Mutations in a minibinder against a DjlA N-terminal domain-containing protein

The starting design is a helical minibinder of 92 residues, set against a co-chaperone DjlA N-terminal domain-containing protein from Chitinophagaceae. The target sequence may represent one domain of that protein. Nothing here is measured: the structures and all effects on binding are model predictions.

Target sequence: MYTGLLKAPEEGICHLFYYCCMKDGKFEESELDNISDKLVSIGLQKKLNFKDEMRKFKSYQNTITDEDIYLKYLISIINSNNNLALFSWCIELCAADGNISDDEDRLLDRIGNLLNIGDTEQDLIRRLMIQRGKVLQEKAF

Starting binder sequence: SELVEVQREMVKNEKLMLIMYDLIIAAVEGLSPEQIEKKMNQLIKDYGVEDEDDKALARQLFEHIKANPPEEVALEALDVIAEFEAERAANN

Predicted starting complex, target first:
């Protein structure tokens, strides 16, 4: 049960990212790389063992029966001081290729609403991140 | 109008365009001017922006972000991108 495994804010952030990027219960390697890179960029690698966190996630992911209850739990343990920044990170990961699928869009709407973010701010961040992702996809850095 | 002109120049360069998006997103997220300035300086380093005129454009955008509501800056940037993409399509 995830409530017994996840207690710290950094665990909540990490597993929220896993859940945002999971497709049909699975991860692509590029998505895992993007998640790890993001966690490093925000300084959470010092508090997390990424192999242990993925092992935890895989141990409970098939037991998630109520998405809203699960997301509310993660949001509660994250206890973010800046919900817009947290939402923006979730969108960044979903929009990495310049597109957001219908399933991701629905999930991001749910997260944004649970974080009490107004529709205008959700729309602006989403639009900006999609355009940013398109530029990144077209670049050969 | 000055904000629009800065954004129009920044979208001509992919590195500056990414900096523009990252700074405006930080403003929408509600980061303080001090946090946004630190982010600008880090982005200039990370993307390898060495041209002094390009650095000045990033600084000018930051000053407009300080002076304007973040929602207005974001909407204007999205309009500038749409204009740029339409002009690019018409010329190619």
């Amino acid at each position: 049960m995830y409530t017994g495994l996840l207690k710290a804010p950094e665990e909540g952030i990490c597993h929220l990212f896993y859940y945002c990027c999971m497709k049909d219960g699975k991860f692509e390697e590029s998505e895992l790389d993007n998640i790890s890179d993001k966690l490093v960029s925000i300084g959470l690698q010092k508090k997390l063992n990424f192999k242990d966190e993925m092992r935890k996630f895989k141990s409970y992911q098939n037991t998630i029966t109520d998405e809203d209850i699960y997301l509310k739990y993660l949001i509660s343990i994250i206890n973010s001081n800046n919900n817009l920044a947290l939402f923006s990170w979730c969108i960044e990961l979903c929009a990495a290729d310049g597109n957001i699928s219908d399933d991701e869009d629905r999930l991001l709407d749910r997260i944004g609403n649970l974080l009490n973010i107004g529709d205008t701010e959700q729309d602006l961040i989403r639009r900006l991140m999609i355009q940013r992702g398109k530029v990144l996809q077209e670049k050969a850095f | 109008s000055e904000l629009v002109e800065v954004q129009r120049e920044m979208v001509k360069n992919e590195k500056l365009m990414l900096i523009m998006y990252d700074l405006i997103i930080a403003a929408v997220e509600g980061l303080s001017p001090e946090q946004i300035e630190k982010k600008m300086n880090q982005l200039i380093k990370d993307y390898g922006v060495e041209d002094e005129d390009d650095k000045a454009l990033a600084r000018q955008l930051f000053e407009h972000i300080k002076a304007n509501p973040p929602e207005e800056v974001a909407l204007e940037a999205l309009d500038v991108i749409a204009e740029f993409e339409a002009e690019r399509a018409a010329n190619n």

The binder engages the target through helices 2 and 5. Along helix 2, E14, M17 and L18 gather around target V135, while Y21, I24 and I25 meet target L128, and D22 forms a salt bridge with target R132. Further on, V28 touches target I125, and E29 reaches target N82, L84, A85 and S88. From helix 5, E71, A74 and L75 rest on target L124, and L78 lies against target R127 and L128.

Every mutation is in the binder. Each step is made on, and compared with, the reference, meaning the best design so far, which is initially the starting design.

Step 1 is I25→V, at a helix 2 residue that packs against target L128 and M129. The mutation is expected to reduce affinity greatly. Valine still reaches both residues, so the contacts alone do not explain the loss. Being one carbon smaller, it may fill this hydrophobic site less completely.

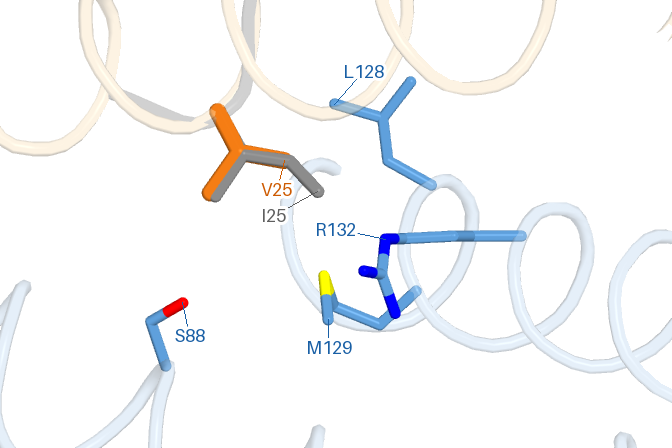
I25→V beside target L128, M129 and R132, with the old side chain in gray, the new one in orange and target residues in blue. The close-ups each come from a single predicted structure, whose polar contacts are dashed; a bond that most other predictions lack is treated as absent in the text.

In step 2, D22→N replaces the aspartate that lies against target R132 and pairs with its charge. The predicted effect is strongly negative. N22 hydrogen-bonds to R132, but the salt bridge is gone. Binder I25 also picks up R132, and binder E14 loses target K139. Because the two side chains are so alike in shape, the missing charge is the likely cause.

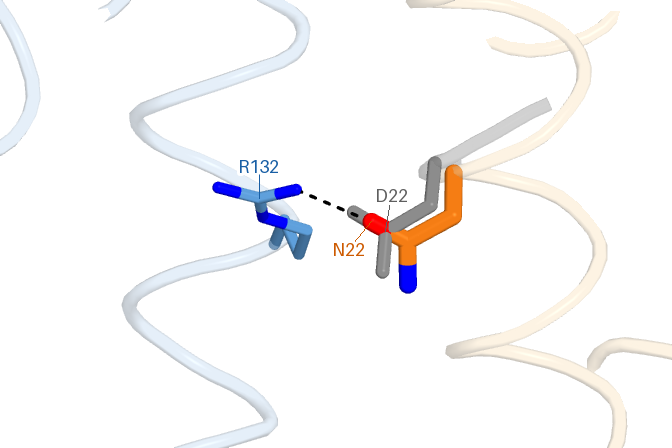
D22→N with target R132.

Step 3, I25→T, returns to the isoleucine on target L128 and M129. A large reduction in affinity is expected. Threonine holds M129 but no longer reaches L128. It has roughly the shape of valine with a polar hydroxyl added, and together the two variants suggest that this site needs the full hydrophobic bulk of isoleucine.

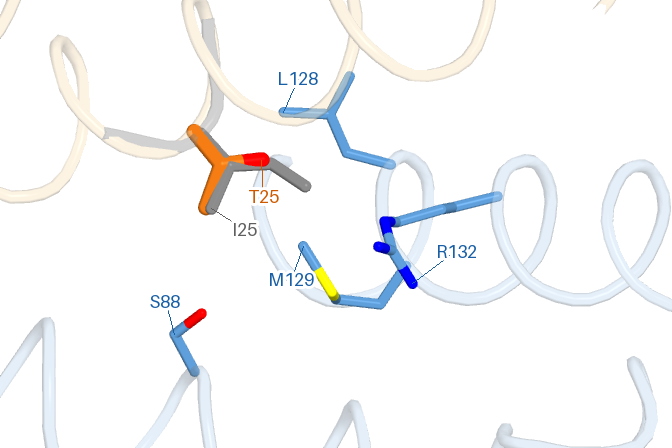
I25→T among target S88, L128, M129 and R132.

Step 4 makes D22→W at the salt bridge with target R132. The predicted effect is large and negative. The variant cannot be placed on the target with confidence, so its contacts are unknown. Tryptophan, like asparagine, lacks the charge, and its large ring may also crowd the interface.

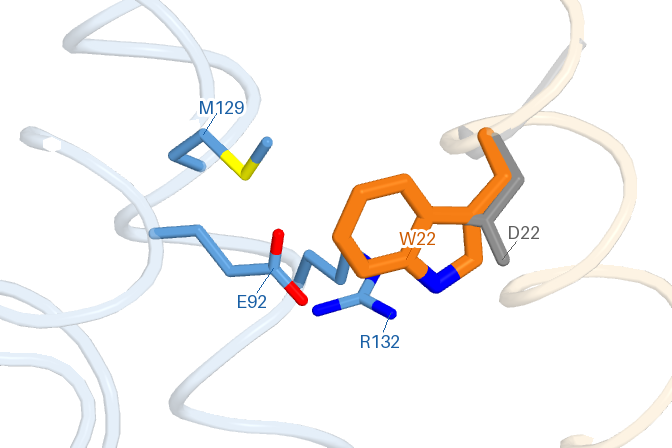
D22→W laid onto the reference pose, near target E92, M129 and R132.

Step 5 moves to helix 5 with A74→M, where the alanine rests on target L124. This is expected to reduce affinity sharply. No reliable binding pose emerges. A plausible reading is that the helix passes too close to the target here to admit a long side chain.

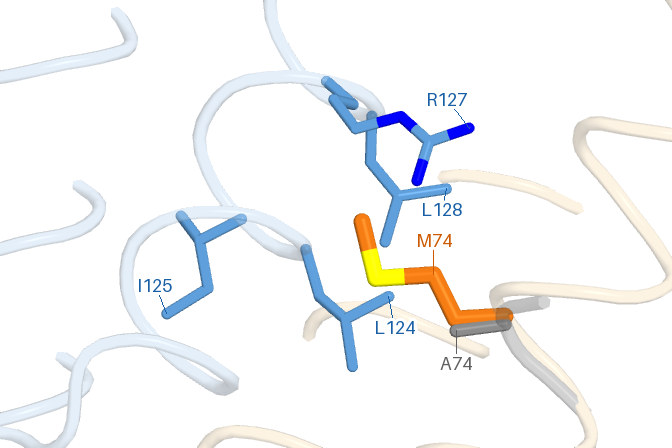
A74→M overlaid on the reference pose, with target L124, I125, R127 and L128.

Step 6 is E29→P. The glutamate packs on target L84, A85 and S88, hydrogen-bonds to S88, and makes a backbone hydrogen bond to target N82. The predicted effect is strongly negative. Of these contacts, proline keeps only L84. Elsewhere, binder D22 loses its packing on target R132, and binder R88 gains a salt bridge with target E138. Proline probably distorts this part of helix 2, disturbing the backbone bond to N82.

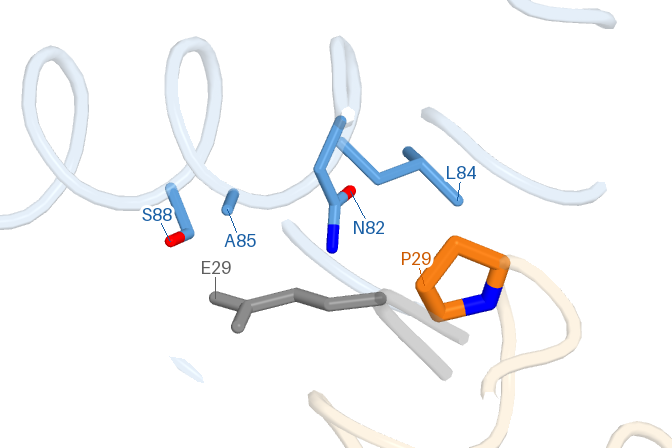
E29→P facing target N82, L84, A85 and S88.

Step 7 combines I25→Y/E29→M/Y47→M/A74→M. In the reference, I25 meets target L128 and M129, E29 the patch from N82 to S88, and A74 target L124, while Y47 on helix 3 only grazes R132. The set is expected to reduce affinity greatly. The model finds no convincing arrangement of the complex. A74→M does the same alone and may be sufficient here, so little can be inferred about the other mutations.

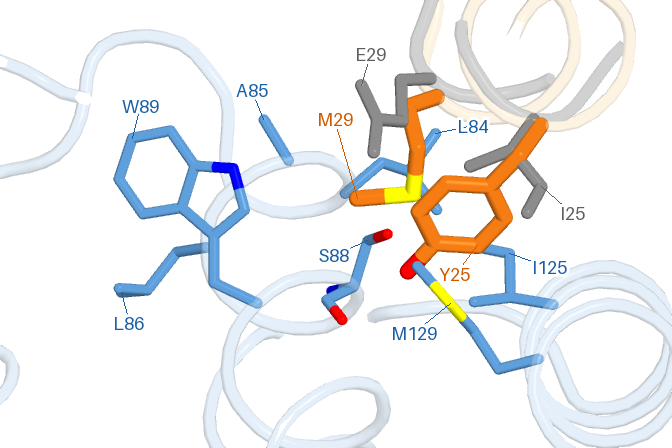
E29→M and I25→Y laid onto the reference pose, near target L84, A85, S88, W89, I125 and M129.

In step 8, E14→F changes a helix 2 residue that lies against target V135 and K139. The predicted effect is negative. F14 keeps both contacts and adds target E138, and binder A74 gains target L128, but binder E85 now sits close to the like charge of E138. That repulsion, or the loss of an acid near K139, may outweigh the added packing.

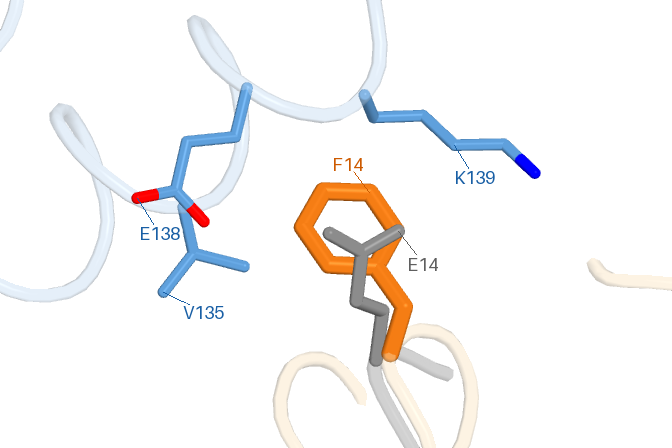
E14→F with target V135, E138 and K139.

Step 9, E29→I, replaces the glutamate that contacts target N82, L84, A85 and S88. It is expected to enhance affinity, and the variant becomes the reference. Isoleucine gives up S88 but preserves the backbone hydrogen bond to N82 and the packing on L84 and A85. The side-chain bond to S88 thus appears dispensable. A residue more compact than glutamate may suit this patch, provided that it leaves the backbone undisturbed.

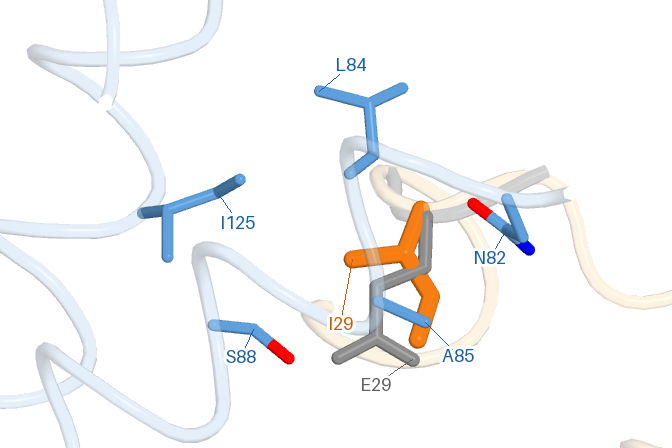
E29→I beside target N82, L84, A85, S88 and I125.

Step 10 is L78→A, shortening the helix 5 leucine that lies on target R127 and L128. The predicted effect is positive, and the mutation is carried forward with I29. A78 only brushes target L124 and R127, but the contacts around it shift. Binder A77 takes over L124 from A74 and L75, and binder I81 reaches target R127 and L128. The benefit probably comes from helix 5 settling differently against the target.

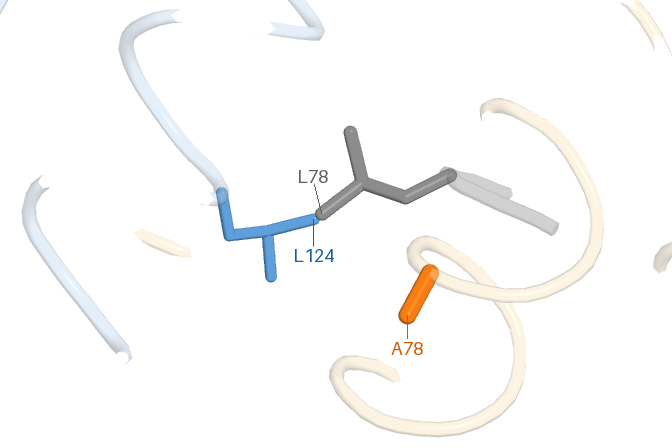
L78→A near target L124, with the old binder laid onto the new pose.

Step 11 is E14→K. In the current reference, the glutamate packs on target V135 and K139 and also forms a salt bridge with K139. The mutation is expected to reduce affinity. K14 leaves K139, packs on target V135, L136 and F141, and hydrogen-bonds to the backbone of L136 and E138. Binder M17 gains F141 and binder A74 gains L128, but the recently acquired contacts of binder A77 and I81 disappear. Those losses and the broken salt bridge may cost more than the new bonds return.

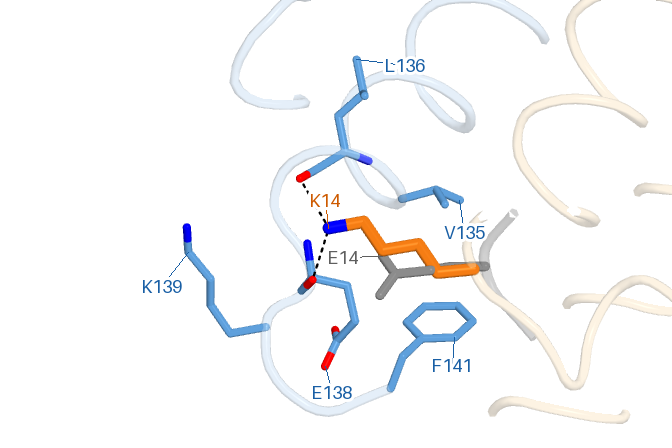
E14→K among target V135, L136, E138, K139 and F141.

Step 12 combines E14→K/Y21→L/I29→D/A78→L. Beforehand, E14 touches target V135 and pairs with K139, and Y21 spans target L128, Q131, R132 and V135. I29 meets target N82, L84 and A85, and A78 makes only glancing contact with L124 and R127. Together the mutations are expected to enhance affinity, and this design becomes the reference.

K14 now packs on target V135 and F141 and hydrogen-bonds to the backbone of E138, with binder M17 also reaching F141. L21 keeps a smaller footprint on Q131 and R132. D29 retains the isoleucine's contacts and restores a hydrogen bond to target S88. L78 returns to R127 and L128, and binder E71 and A74 regain L124, while A77 loses L124 and I81 loses R127 and L128. No single mutation can take the credit. Since K14 alone is predicted to be unfavorable, and L78 undoes an earlier gain, either their value depends on their neighbors or the other mutations compensate.

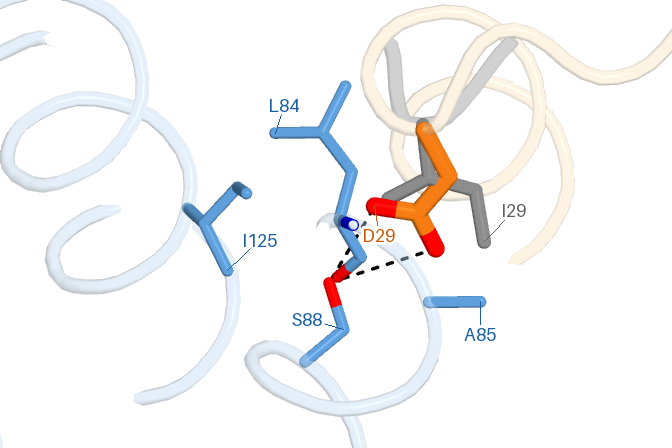
I29→D with target L84, A85, S88 and I125.

Step 13 is V11→W, at a helix 1 residue that scarcely touches target F141. Affinity is expected to stay about the same, and the reference stands. The tryptophan packs on target V135, while binder V28 loses target L124. Extra hydrophobic surface at this edge seems to offer no net benefit.

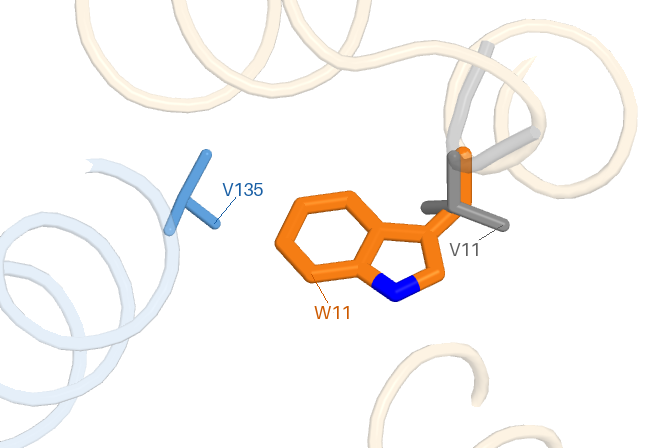
V11→W next to target V135.

In step 14, A74→P replaces an alanine that now packs on both L124 and L128 of the target. The predicted effect is strongly negative. The variant has no trustworthy pose. Proline is compact but lacks the backbone amide hydrogen used in a helix, so it may deform helix 5 just where it meets the target.

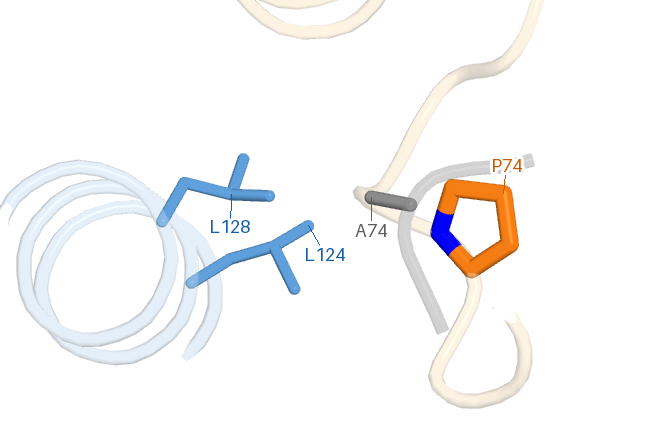
A74→P overlaid on the reference pose, with target L124 and L128.

Step 15, R88→K, alters the binder arginine on helix 5 that forms a salt bridge with target E138. The predicted effect is neutral, and R88 is retained. Lysine makes the same bridge, suggesting that either positive side chain can serve.

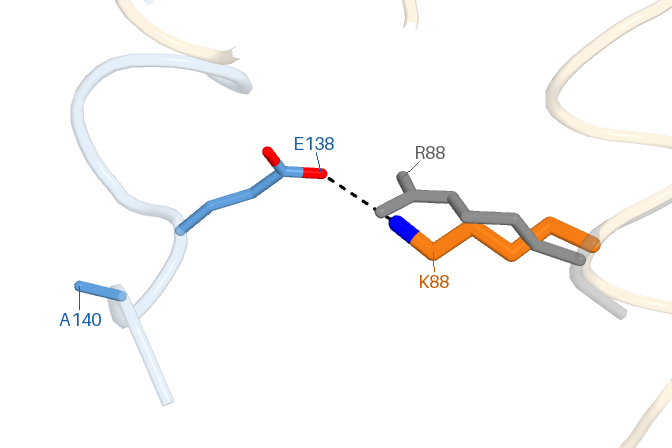
R88→K near target E138 and A140.

Step 16 reverses a charge with E71→K, at a helix 5 residue resting on target L124. No appreciable change in affinity is expected, so E71 stays. Lysine keeps L124 and adds target T120. The contact probably uses the hydrocarbon stem that both side chains share, leaving the charge unimportant.

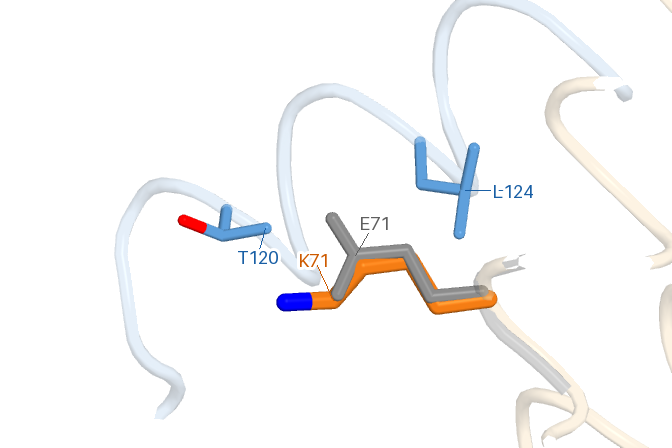
E71→K with target T120 and L124.

Step 17 is V28→I, on helix 2, where the valine touches target L124 and I125. Predicted affinity is essentially unchanged, and the mutation is not kept. Isoleucine holds I125 but loses L124, so the extra carbon appears to be tolerated without improving the fit.

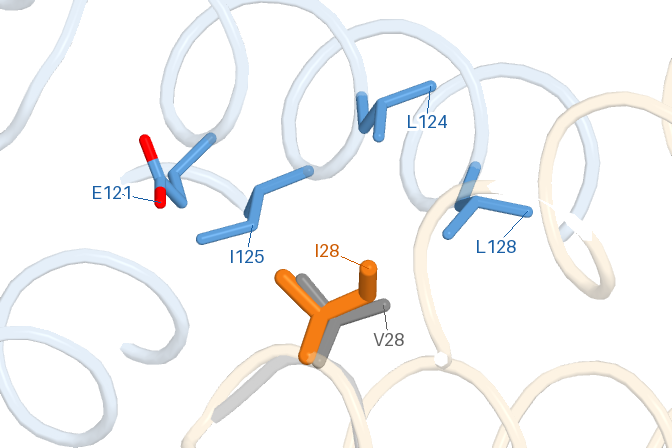
V28→I among target E121, L124, I125 and L128.

Step 18 makes A74→L, again at the alanine against target L124 and L128. It is expected to reduce affinity greatly. As with methionine and proline, the complex cannot be modelled confidently. Leucine is both hydrophobic and comfortable in helices, which points to lack of room as the likely problem.

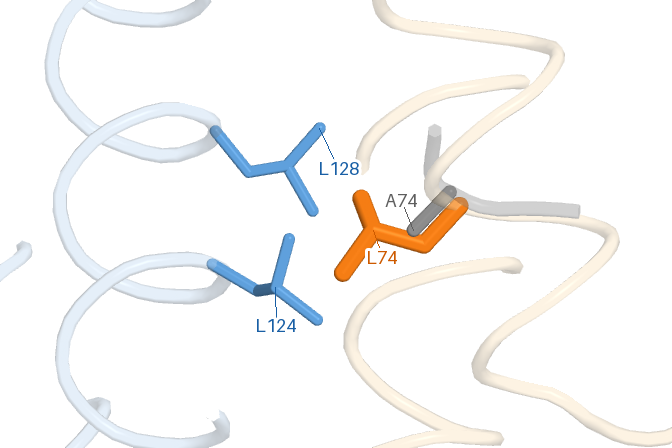
A74→L laid onto the reference pose, beside target L124 and L128.

The best design overall is the one from step 12. It differs from the start by E14→K/Y21→L/E29→D, with position 78 back at leucine. Its interface is modelled with confidence, and its predicted affinity is much higher than that of the starting design.

Final binder sequence: SELVEVQREMVKNKKLMLIMLDLIIAAVDGLSPEQIEKKMNQLIKDYGVEDEDDKALARQLFEHIKANPPEEVALEALDVIAEFEAERAANN

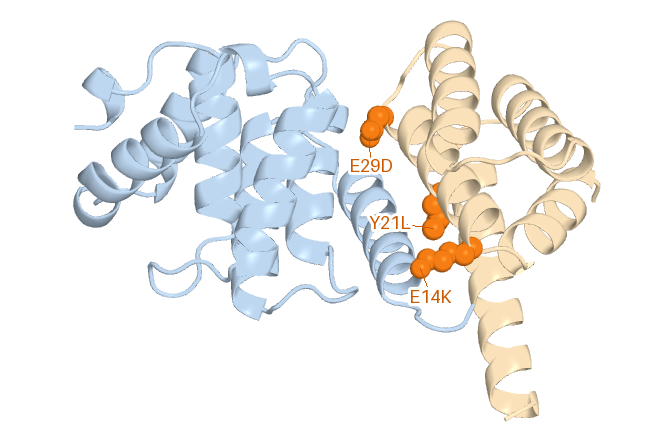
The final complex, with the target in pale blue, the binder in pale orange and the side chains that differ from the start as orange spheres.

For this target, the predictions favor a closely fitted hydrophobic face over L124, I125, L128 and M129, with an acid opposite R132. The most sensitive binder positions are 25, where isoleucine is preferred to smaller or more polar residues; 22, where aspartate supplies the salt bridge; and 74, where alanine allows close approach. Binder M17, L18, I24 and L75 add hydrophobic packing but are not varied. At position 29, the favored designs keep the backbone bond to target N82 and the packing on L84 and A85, using isoleucine or aspartate.

Other preferences depend on context. K14, L21 and D29 are supported as a set with L78, while alanine at 78 is favored in an earlier background. Position 88 accepts either arginine or lysine opposite target E138, position 71 either glutamate or lysine, position 28 valine or isoleucine, and position 11 valine or tryptophan. The predictions argue against removing the charge at 22, shrinking 25, enlarging 74, placing proline at 29 or 74, and replacing E14 with phenylalanine or lysine in isolation.